Engineer: The surface our nanobody covers on the ChrB protein is a patch of loops and helices, with hydrophobic side chains among charged ones.

The target sequence is: MTWVTERRPHVDRCASAWFIRRFVDGKAVFRFIERGETIPRGSIPYDLPSAALGHHGRLVTFDALLAKYPRKDGGLSRMADLVRDIDLGIFRLPESHGLDHILYGLLLAEADDREILRQTHPIFEGLYRYLGGEGET

The starting nanobody, numbered sequentially rather than by an antibody scheme, is: EVQLVESGGGLVQPGGSLRLSCAASGRTISEFNMGWFRQAPGQEREFVALIVRRDGYTDYSDSAKGRFTISRDNAKNTVYLQMNSLKPEDTGVYFCAAKDTSYPGRQYWGQGTQVTVSS

Folding the sequences together gives this model.
Amino acid sequence: MTWVTERRPHVDRCASAWFIRRFVDGKAVFRFIERGETIPRGSIPYDLPSAALGHHGRLVTFDALLAKYPRKDGGLSRMADLVRDIDLGIFRLPESHGLDHILYGLLLAEADDREILRQTHPIFEGLYRYLGGEGET
Amino acid sequence: EVQLVESGGGLVQPGGSLRLSCAASGRTISEFNMGWFRQAPGQEREFVALIVRRDGYTDYSDSAKGRFTISRDNAKNTVYLQMNSLKPEDTGVYFCAAKDTSYPGRQYWGQGTQVTVSS
């Protein structure tokens, strides 16, 4: 399936893409558009103004994905806490400043958003396993 | 770029009230998730209150909940923190923060205003 989101993905859109590829659609292809551009036909939008998979109250797009594709996994819950902490600008968790700075630096260094998703996927996989994800060590 | 200037700090007795202001310039506060943080001497800066850009949803730290209220006035480009029932533990420098929801997602800080709660 083709998934579509806004250009220049930050923590929420990168974590969301990791979750989609990891748990929802192992053959996910990602496309990036400017806000207000026409959503490509046959694509699933996320974190766009009209998308059902998006922000609501204090909840971020990653939360919406977990609600739509529920899994009994404490590592995912802790990942959601971290994504919210950064995306909303709370910065209460020990990982938040570091992850925010790394992702921000990657965006400055890399103009290709597909490459950003490729580079951030192992970052979120590592965090997931540290946070108590499936049977890794 | 946005600049944030806090004001309204001061010396107050326990049980008192203060209203902090954060005046923004350069960009409008409606572009950001706005927040208040505080830092006591020798401590890490800690979250106090948040107002979410899109729908104005508010959230608070456990220590602030029920006593502090964050609000915004878009016409004055200003965010407020109403602090009631102040305790000595609330003493510190209070910082306004703006989290940009657009690329690259930078967080901006003011220089802070001192709040001292003591007899």
């Amino acid at each position: 399936m083709t998934w579509v989101t806004e250009r220049r993905p930050h923590v929420d859109r990168c974590a969301s893409a990791w979750f989609i590829r990891r748990f929802v659609d192992g053959k996910a292809v990602f496309r990036f558009i400017e806000r207000g551009e026409t959503i490509p036909r046959g694509s699933i939008p996320y974190d766009l103004p009209s998308a059902a998979l998006g922000h609501h109250g204090r909840l971020v797009t990653f939360d919406a994905l977990l609600a739509k594709y529920p899994r009994k996994d404490g590592g995912l819950s802790r990942m959601a806490d971290l994504v919210r902490d950064i995306d909303l600008g709370i910065f209460r968790l020990p990982e938040s400043h570091g992850l925010d700075h790394i992702l921000y630096g990657l965006l400055l260094a890399e103009a290709d958003d597909r490459e950003i998703l490729r580079q951030t996927h192992p970052i979120f996989e590592g965090l997931y396993r540290y946070l108590g994800g499936e049977g890794e060590t | 770029e946005v600049q944030l200037v806090e004001s309204g700090g001061g010396l107050v007795q326990p049980g008192g009230s203060l209203r902090l202001s954060c005046a923004a310039s350069g960009r409008t506060i409606s572009e950001f998730n706005m927040g208040w943080f505080r830092q006591a001497p020798g401590q890490e800066r800690e979250f106090v209150a948040l107002i979410v850009r899109r729908d104005g949803y508010t959230d608070y730290s456990d220590s602030a909940k029920g006593r502090f209220t964050i609000s915004r006035d878009n016409a004055k480009n200003t965010v407020y923190l109403q602090m009631n029932s102040l305790k000595p533990e609330d003493t510190g420098v209070y910082f306004c923060a703006a989290k940009d929801t657009s690329y690259p997602g930078r967080q901006y800080w003011g220089q802070g205003t001192q709040v001292t709660v003591s007899s």

Analyst: Every structure and outcome here is computed, not measured. Each variant is compared with the baseline, the best design so far.

Engineer: Tell me what the binder swaps Leu50→Met, Val52→Ile and Ser102→Asn do to affinity.

Analyst: They are predicted to lower it. In CDR2, Met50 still rests against target Leu88 and Ile90, and Ile52 reaches that leucine too. But binder Asp59 loses its salt bridge to target Arg58, which may outweigh the added packing.

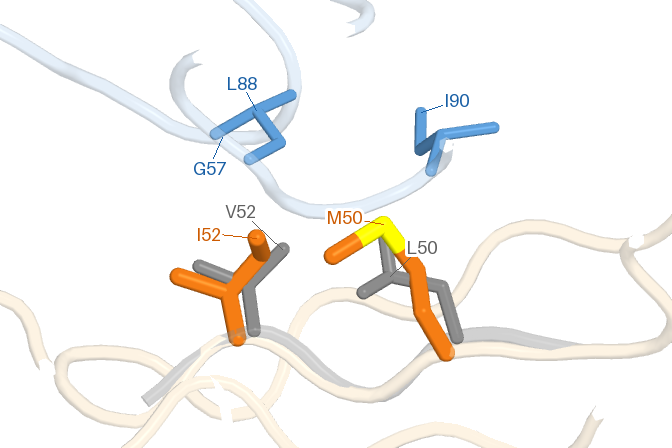
Leu50→Met and Val52→Ile, with old side chains gray, new ones orange, and target Gly57, Leu88 and Ile90 blue. Each close-up shows one of several predicted models, with close polar atoms joined by dashes; the text follows the consensus of the predictions, so the two can differ.

Engineer: Would Lys99→Tyr, Tyr103→Glu and Arg106→Met make binding weaker or stronger?

Analyst: Far weaker, by prediction, with no reliable placement on the target. In the baseline, these CDR3 residues supply a salt bridge to target Asp100, packing against its Arg8 and Leu107, and a hydrogen bond to its Tyr104. Losing any could matter.

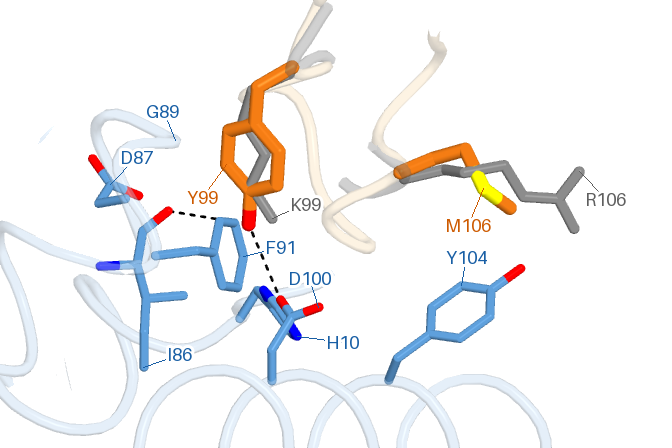
Lys99→Tyr and Arg106→Met near target Gly89, Asp100 and Tyr104.

Engineer: How does a variant with Asn33→Phe, Arg53→Tyr, Lys99→Phe and Gly105→Ser compare with the baseline?

Analyst: Its predicted affinity falls far short, and its binding geometry is uncertain. Phenylalanine cannot replace lysine's charge pairing with target Asp100, though four swaps leave the cause open.

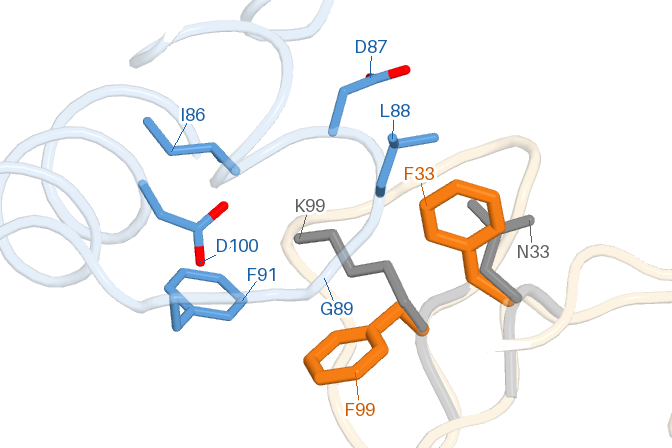
Lys99→Phe and Asn33→Phe overlaid on the baseline pose, near target Asp87, Leu88 and Asp100.

Engineer: What do Asn33→Arg, Val52→Tyr, Asp55→Ser and Thr101→Pro do to affinity?

Analyst: They lower it sharply in the prediction, leaving no trustworthy complex. Binder Asp55 normally hydrogen-bonds to the backbone of target Gly57. Disturbing that bond, adding bulk or stiffening CDR3 with proline could each contribute.

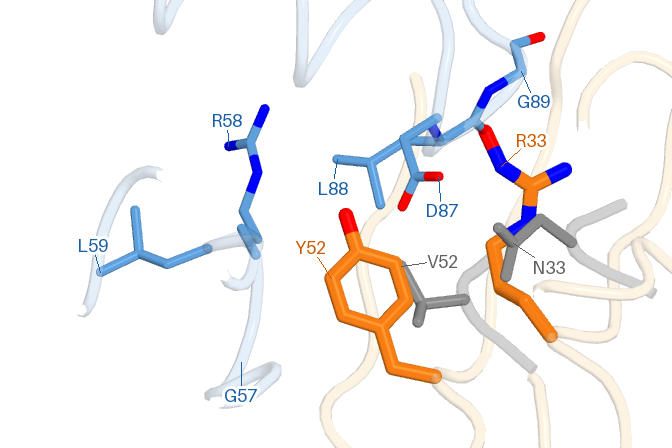
Val52→Tyr and Asn33→Arg near target Gly57, Asp87 and Leu88.

Engineer: Weaker or stronger with Pro104→Ala and Gly105→Leu?

Analyst: Weaker is the expectation. Ala104 keeps proline's contact with target Tyr104, and Leu105 presses against target His10, which glycine only grazes. Those contacts don't explain the decline.

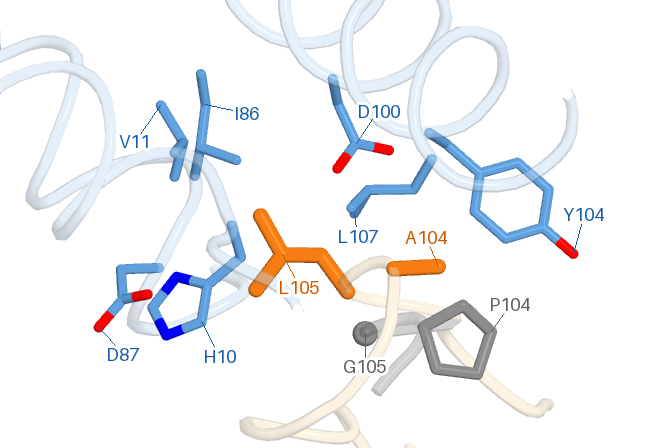
Gly105→Leu and Pro104→Ala beside target His10, Tyr104 and Leu107.

Engineer: How does the combination of Asp59→Glu, Lys99→Thr, Gly105→Asn and Gln107→Asp compare?

Analyst: It is predicted to bind far more weakly, with no dependable pose. The baseline's Lys99 pairs with target Asp100, and its Gln107 contacts target Gly89 and Phe91. Removing a positive charge and adding a negative one may suit that region poorly.

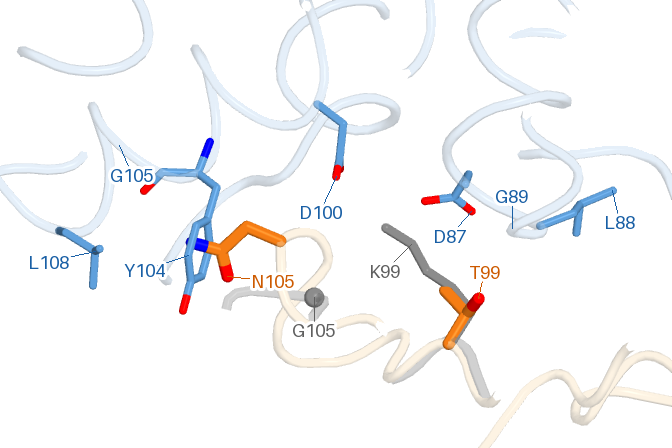
Lys99→Thr and Gly105→Asn overlaid on the baseline pose, near target Asp87, Asp100 and Tyr104.

Engineer: Tell me what Arg54→Ser and Gln107→Arg do to affinity.

Analyst: They leave predicted affinity about unchanged, so the baseline stays. Arg107 keeps the packing against target Phe91 but loses glutamine's hydrogen bond to the target's Gly89 backbone. Binder position 54 only skims the surface either way.

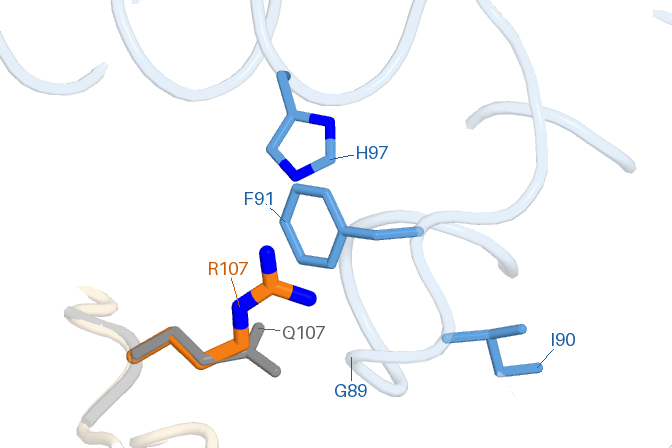
Gln107→Arg beside target Gly89, Phe91 and His97.

Engineer: Would Leu50→Lys, Tyr57→Phe and Pro104→Arg weaken binding or strengthen it?

Analyst: Weaken it greatly, the prediction says, and no convincing arrangement emerges. Binder Leu50 lies against target Leu88 and Ile90, probably a costly place to bury a charge. The other swaps alter residues touching target Gly57, Arg58 and Tyr104, so they may share the blame.

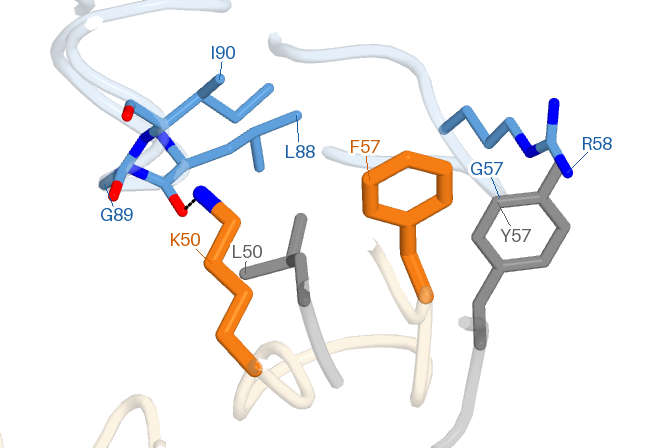
Leu50→Lys and Tyr57→Phe near target Arg58, Leu88 and Ile90.

Engineer: Where does a variant with Arg54→Ser, Lys99→Arg, Thr101→Ser and Pro104→Tyr stand?

Analyst: It outperforms the baseline in predicted affinity, and all four swaps carry forward. Arg99 keeps the salt bridge to target Asp100, adds packing against target Ile86 and Phe91, and hydrogen-bonds to that isoleucine's backbone. The binder's new Tyr104 spans target Arg8, Tyr104 and Leu107, where proline meets only the tyrosine.

Binder Ser54 also bonds to the backbone of target Gly57, and binder Ser102 gains a backbone hydrogen bond with target Arg13. Together these plausibly outweigh losses that include the salt bridge to target Arg58.

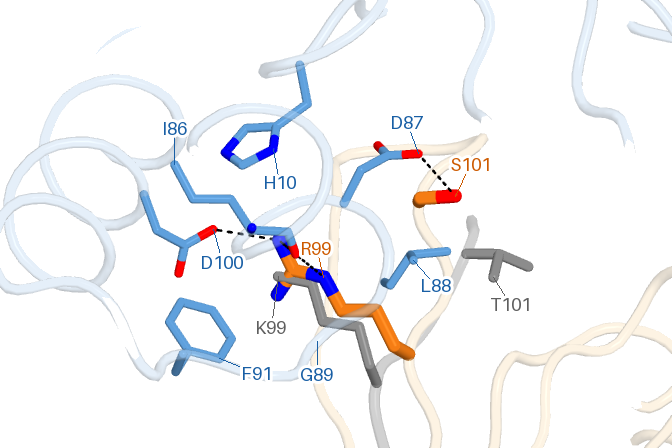
Lys99→Arg and Thr101→Ser near target Ile86, Phe91 and Asp100.

Engineer: What happens to affinity with Glu31→Asp, Tyr57→Trp and Gln107→Lys?

Analyst: It is computed to drop steeply. Trp57 keeps contact with target Arg58, Lys107 leans on target Phe91, and position 31 has no stable partner. However, binder Asn33 loses its packing against target Leu88, and binder Arg53 approaches target Arg35, like charge to like. The damage may therefore be indirect.

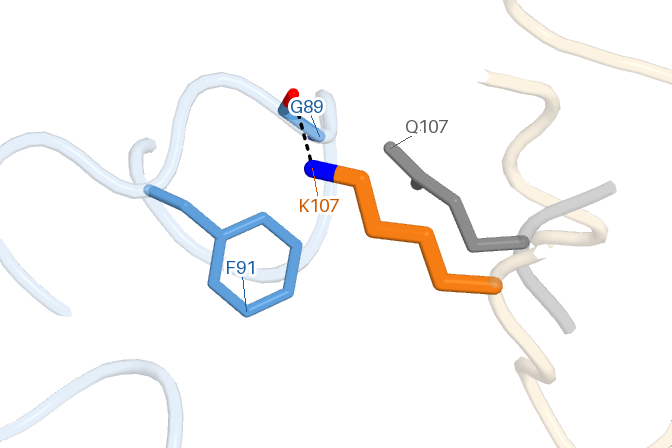
Gln107→Lys beside target Gly89 and Phe91.

Engineer: Is binding weaker or stronger with Asn33→Ser, Leu50→Ala and Tyr103→Asp?

Analyst: Weaker, as modelled. Ser33 and Ala50 give up most contact with target Leu88 and Ile90. Asp103 loses the ring's packing against target Arg8 and forms no salt bridge in return. These smaller side chains seem to cover too little surface.

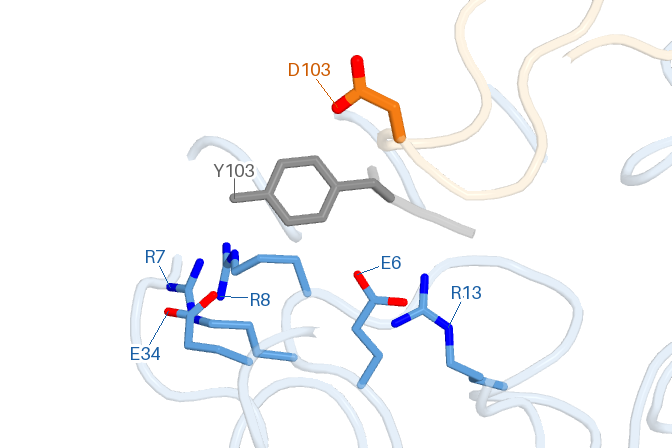
Tyr103→Asp near target Glu6, Arg8 and Arg13.

Engineer: How do Leu50→Ile, Ser102→Thr and Gln107→Gly fare against the baseline?

Analyst: They fall short in predicted affinity. Ile50 preserves leucine's contacts, but Thr102 loses the backbone hydrogen bond with target Arg13, and Gly107 gives up a light touch on target Gly89 and Phe91. Binder Arg99 also slips off target Leu88. Small losses may add up.

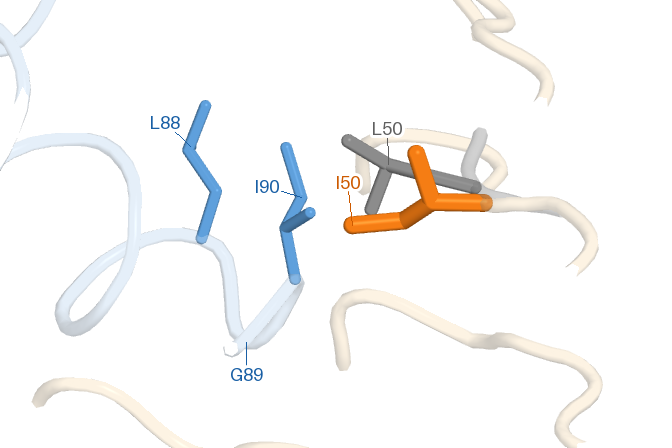
Leu50→Ile beside target Leu88, Gly89 and Ile90.

Engineer: Tell me the effect of Arg99→Leu, Ser102→Gly and Tyr104→Lys.

Analyst: Predicted affinity plunges, and the binder cannot be placed reliably. Leucine cannot reproduce arginine's polar bonds to target Asp100 and Ile86, while lysine replaces a ring lying against target Arg8 with a potentially repelling charge.

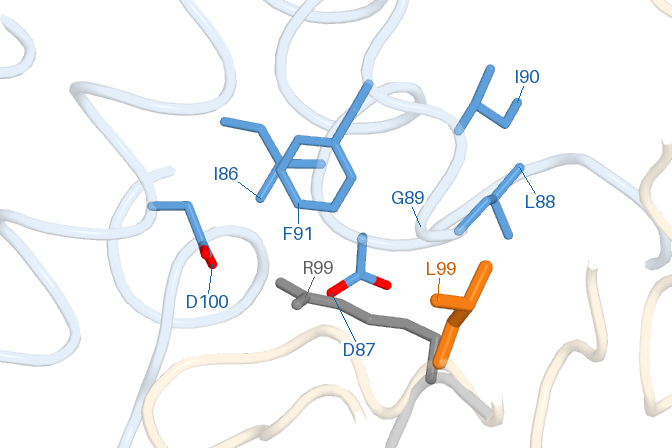
Arg99→Leu overlaid on the baseline pose, near target Ile86, Phe91 and Asp100.

Engineer: Would the variant with Leu50→Val and Tyr57→Trp bind more weakly or more strongly?

Analyst: More strongly, by prediction, so it becomes the baseline. Val50 keeps target Ile90 but releases its Leu88, and Trp57 offers a broader ring to target Arg58. Binder Asn33 gains a hydrogen bond to the backbone of target Asp87, while binder Ser102 loses its bond to target Arg13. Since tryptophan also appears in a much poorer variant, any benefit may depend on its neighbours.

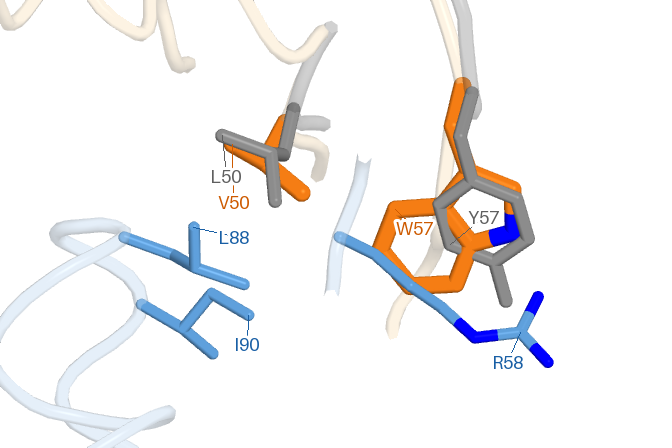
Leu50→Val and Tyr57→Trp near target Arg58, Leu88 and Ile90.

Engineer: How does a variant with Phe32→Tyr, Trp57→Tyr, Arg99→Lys and Tyr104→Pro compare?

Analyst: It trails in computed affinity. Lys99 keeps the salt bridge but loses target Ile86 and Leu88, and Pro104 no longer reaches target Arg8 or Leu107. That reduced coverage may be the cost. Binder position 32 makes no lasting contact either way.

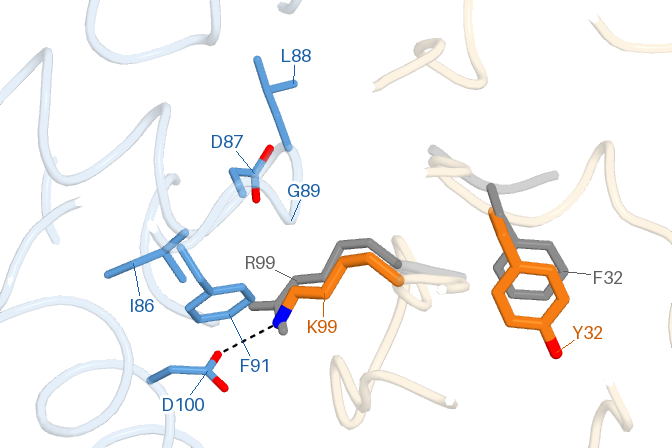
Arg99→Lys and Phe32→Tyr, shown with target Ile86, Leu88 and Asp100.

Engineer: And what do just Trp57→Tyr, Arg99→Lys and Tyr104→Pro do?

Analyst: They also lower predicted affinity, so the decline doesn't require the swap at 32. Lysine and proline again touch less of the target than arginine and tyrosine, and binder Arg106 loses its packing against target Tyr104.

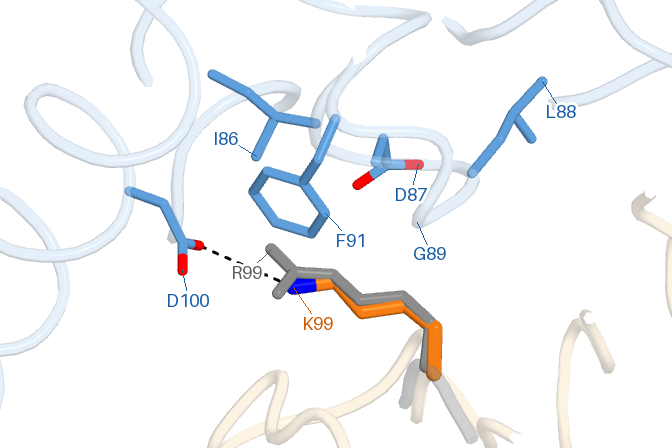
Arg99→Lys near target Ile86, Gly89 and Asp100.

Engineer: Weaker or stronger with Arg99→Tyr, Ser101→Asn, Tyr104→Glu and Gly105→Asn?

Analyst: Weaker, according to the prediction. The asparagines add hydrogen bonds to target Asp87 and Arg13. But Tyr99 offers target Asp100 a hydrogen bond instead of a salt bridge, and Glu104 merely brushes target Tyr104. The new bonds apparently cannot repay the lost charge pairing and aromatic packing.

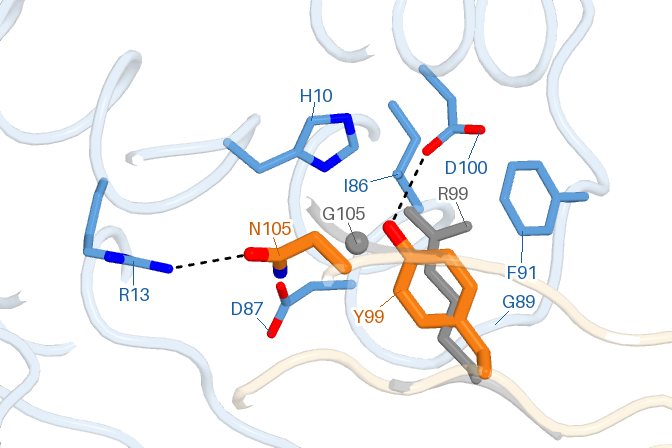
Arg99→Tyr and Gly105→Asn near target His10, Arg13 and Asp100.

Engineer: How does the combination of Arg99→Lys, Asp100→Glu and Gln107→Lys compare with the baseline?

Analyst: It comes out ahead in predicted affinity and is kept. Lys99 loses the hydrogen bond to target Ile86 but still pairs with target Asp100. Lys107 retains contact with target Phe91, adds a hydrogen bond to target His97, and forms a second salt bridge to that aspartate. Binder Glu100 only grazes target Asp87. Each lysine also appears in losing variants, so the gain probably depends on the combination.

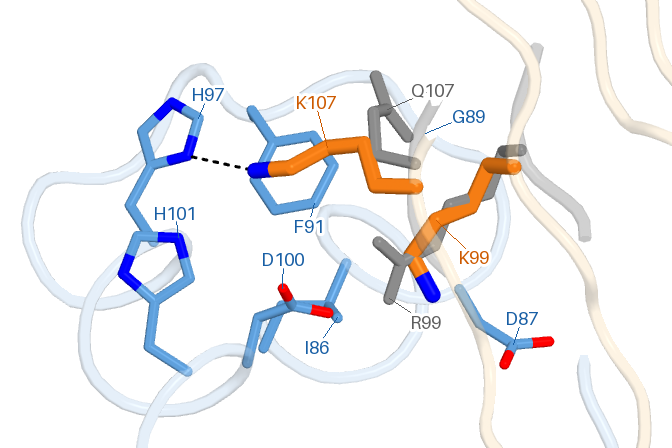
Arg99→Lys and Gln107→Lys near target Phe91, His97 and Asp100.

Engineer: Which design is best overall?

Analyst: That one, with a confidently modelled interface and far better predicted binding than the start. It carries Leu50→Val, Arg54→Ser, Tyr57→Trp, Asp100→Glu, Thr101→Ser, Pro104→Tyr and Gln107→Lys.

Its sequence is: EVQLVESGGGLVQPGGSLRLSCAASGRTISEFNMGWFRQAPGQEREFVAVIVRSDGWTDYSDSAKGRFTISRDNAKNTVYLQMNSLKPEDTGVYFCAAKESSYYGRKYWGQGTQVTVSS

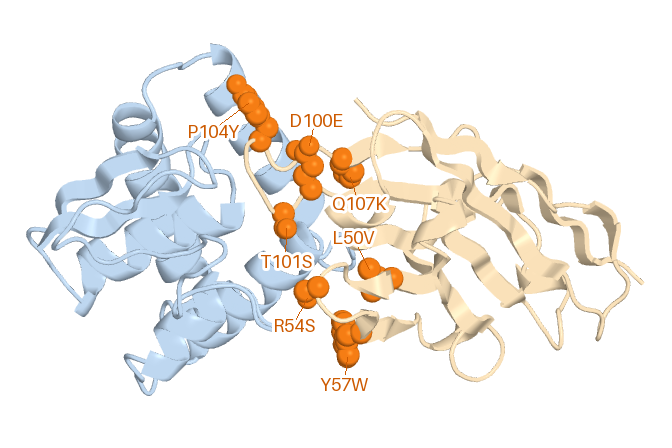
The whole final complex, with the target pale blue, the binder pale orange, and side chains that differ from the start as orange spheres.

Engineer: So what does this target want from a binder?

Analyst: The predictions favor positive side chains at binder positions 99 and 107, together meeting target Asp100 and Phe91. They favor aromatic rings at 103 and 104 around target Arg8, the latter also reaching target Tyr104 and Leu107, and another ring at 57 against target Arg58. The target's Leu88 and Ile90 suit a hydrophobic cradle, supplied by binder Val50 and Val52 with framework residues Phe37 and Phe47.

They disfavor variants with a neutral residue at 99, lysine or alanine at 50, or charged replacements for the rings at 103 and 104. Because these swaps come in groups, each preference is an inference, best applied with its neighbours in mind.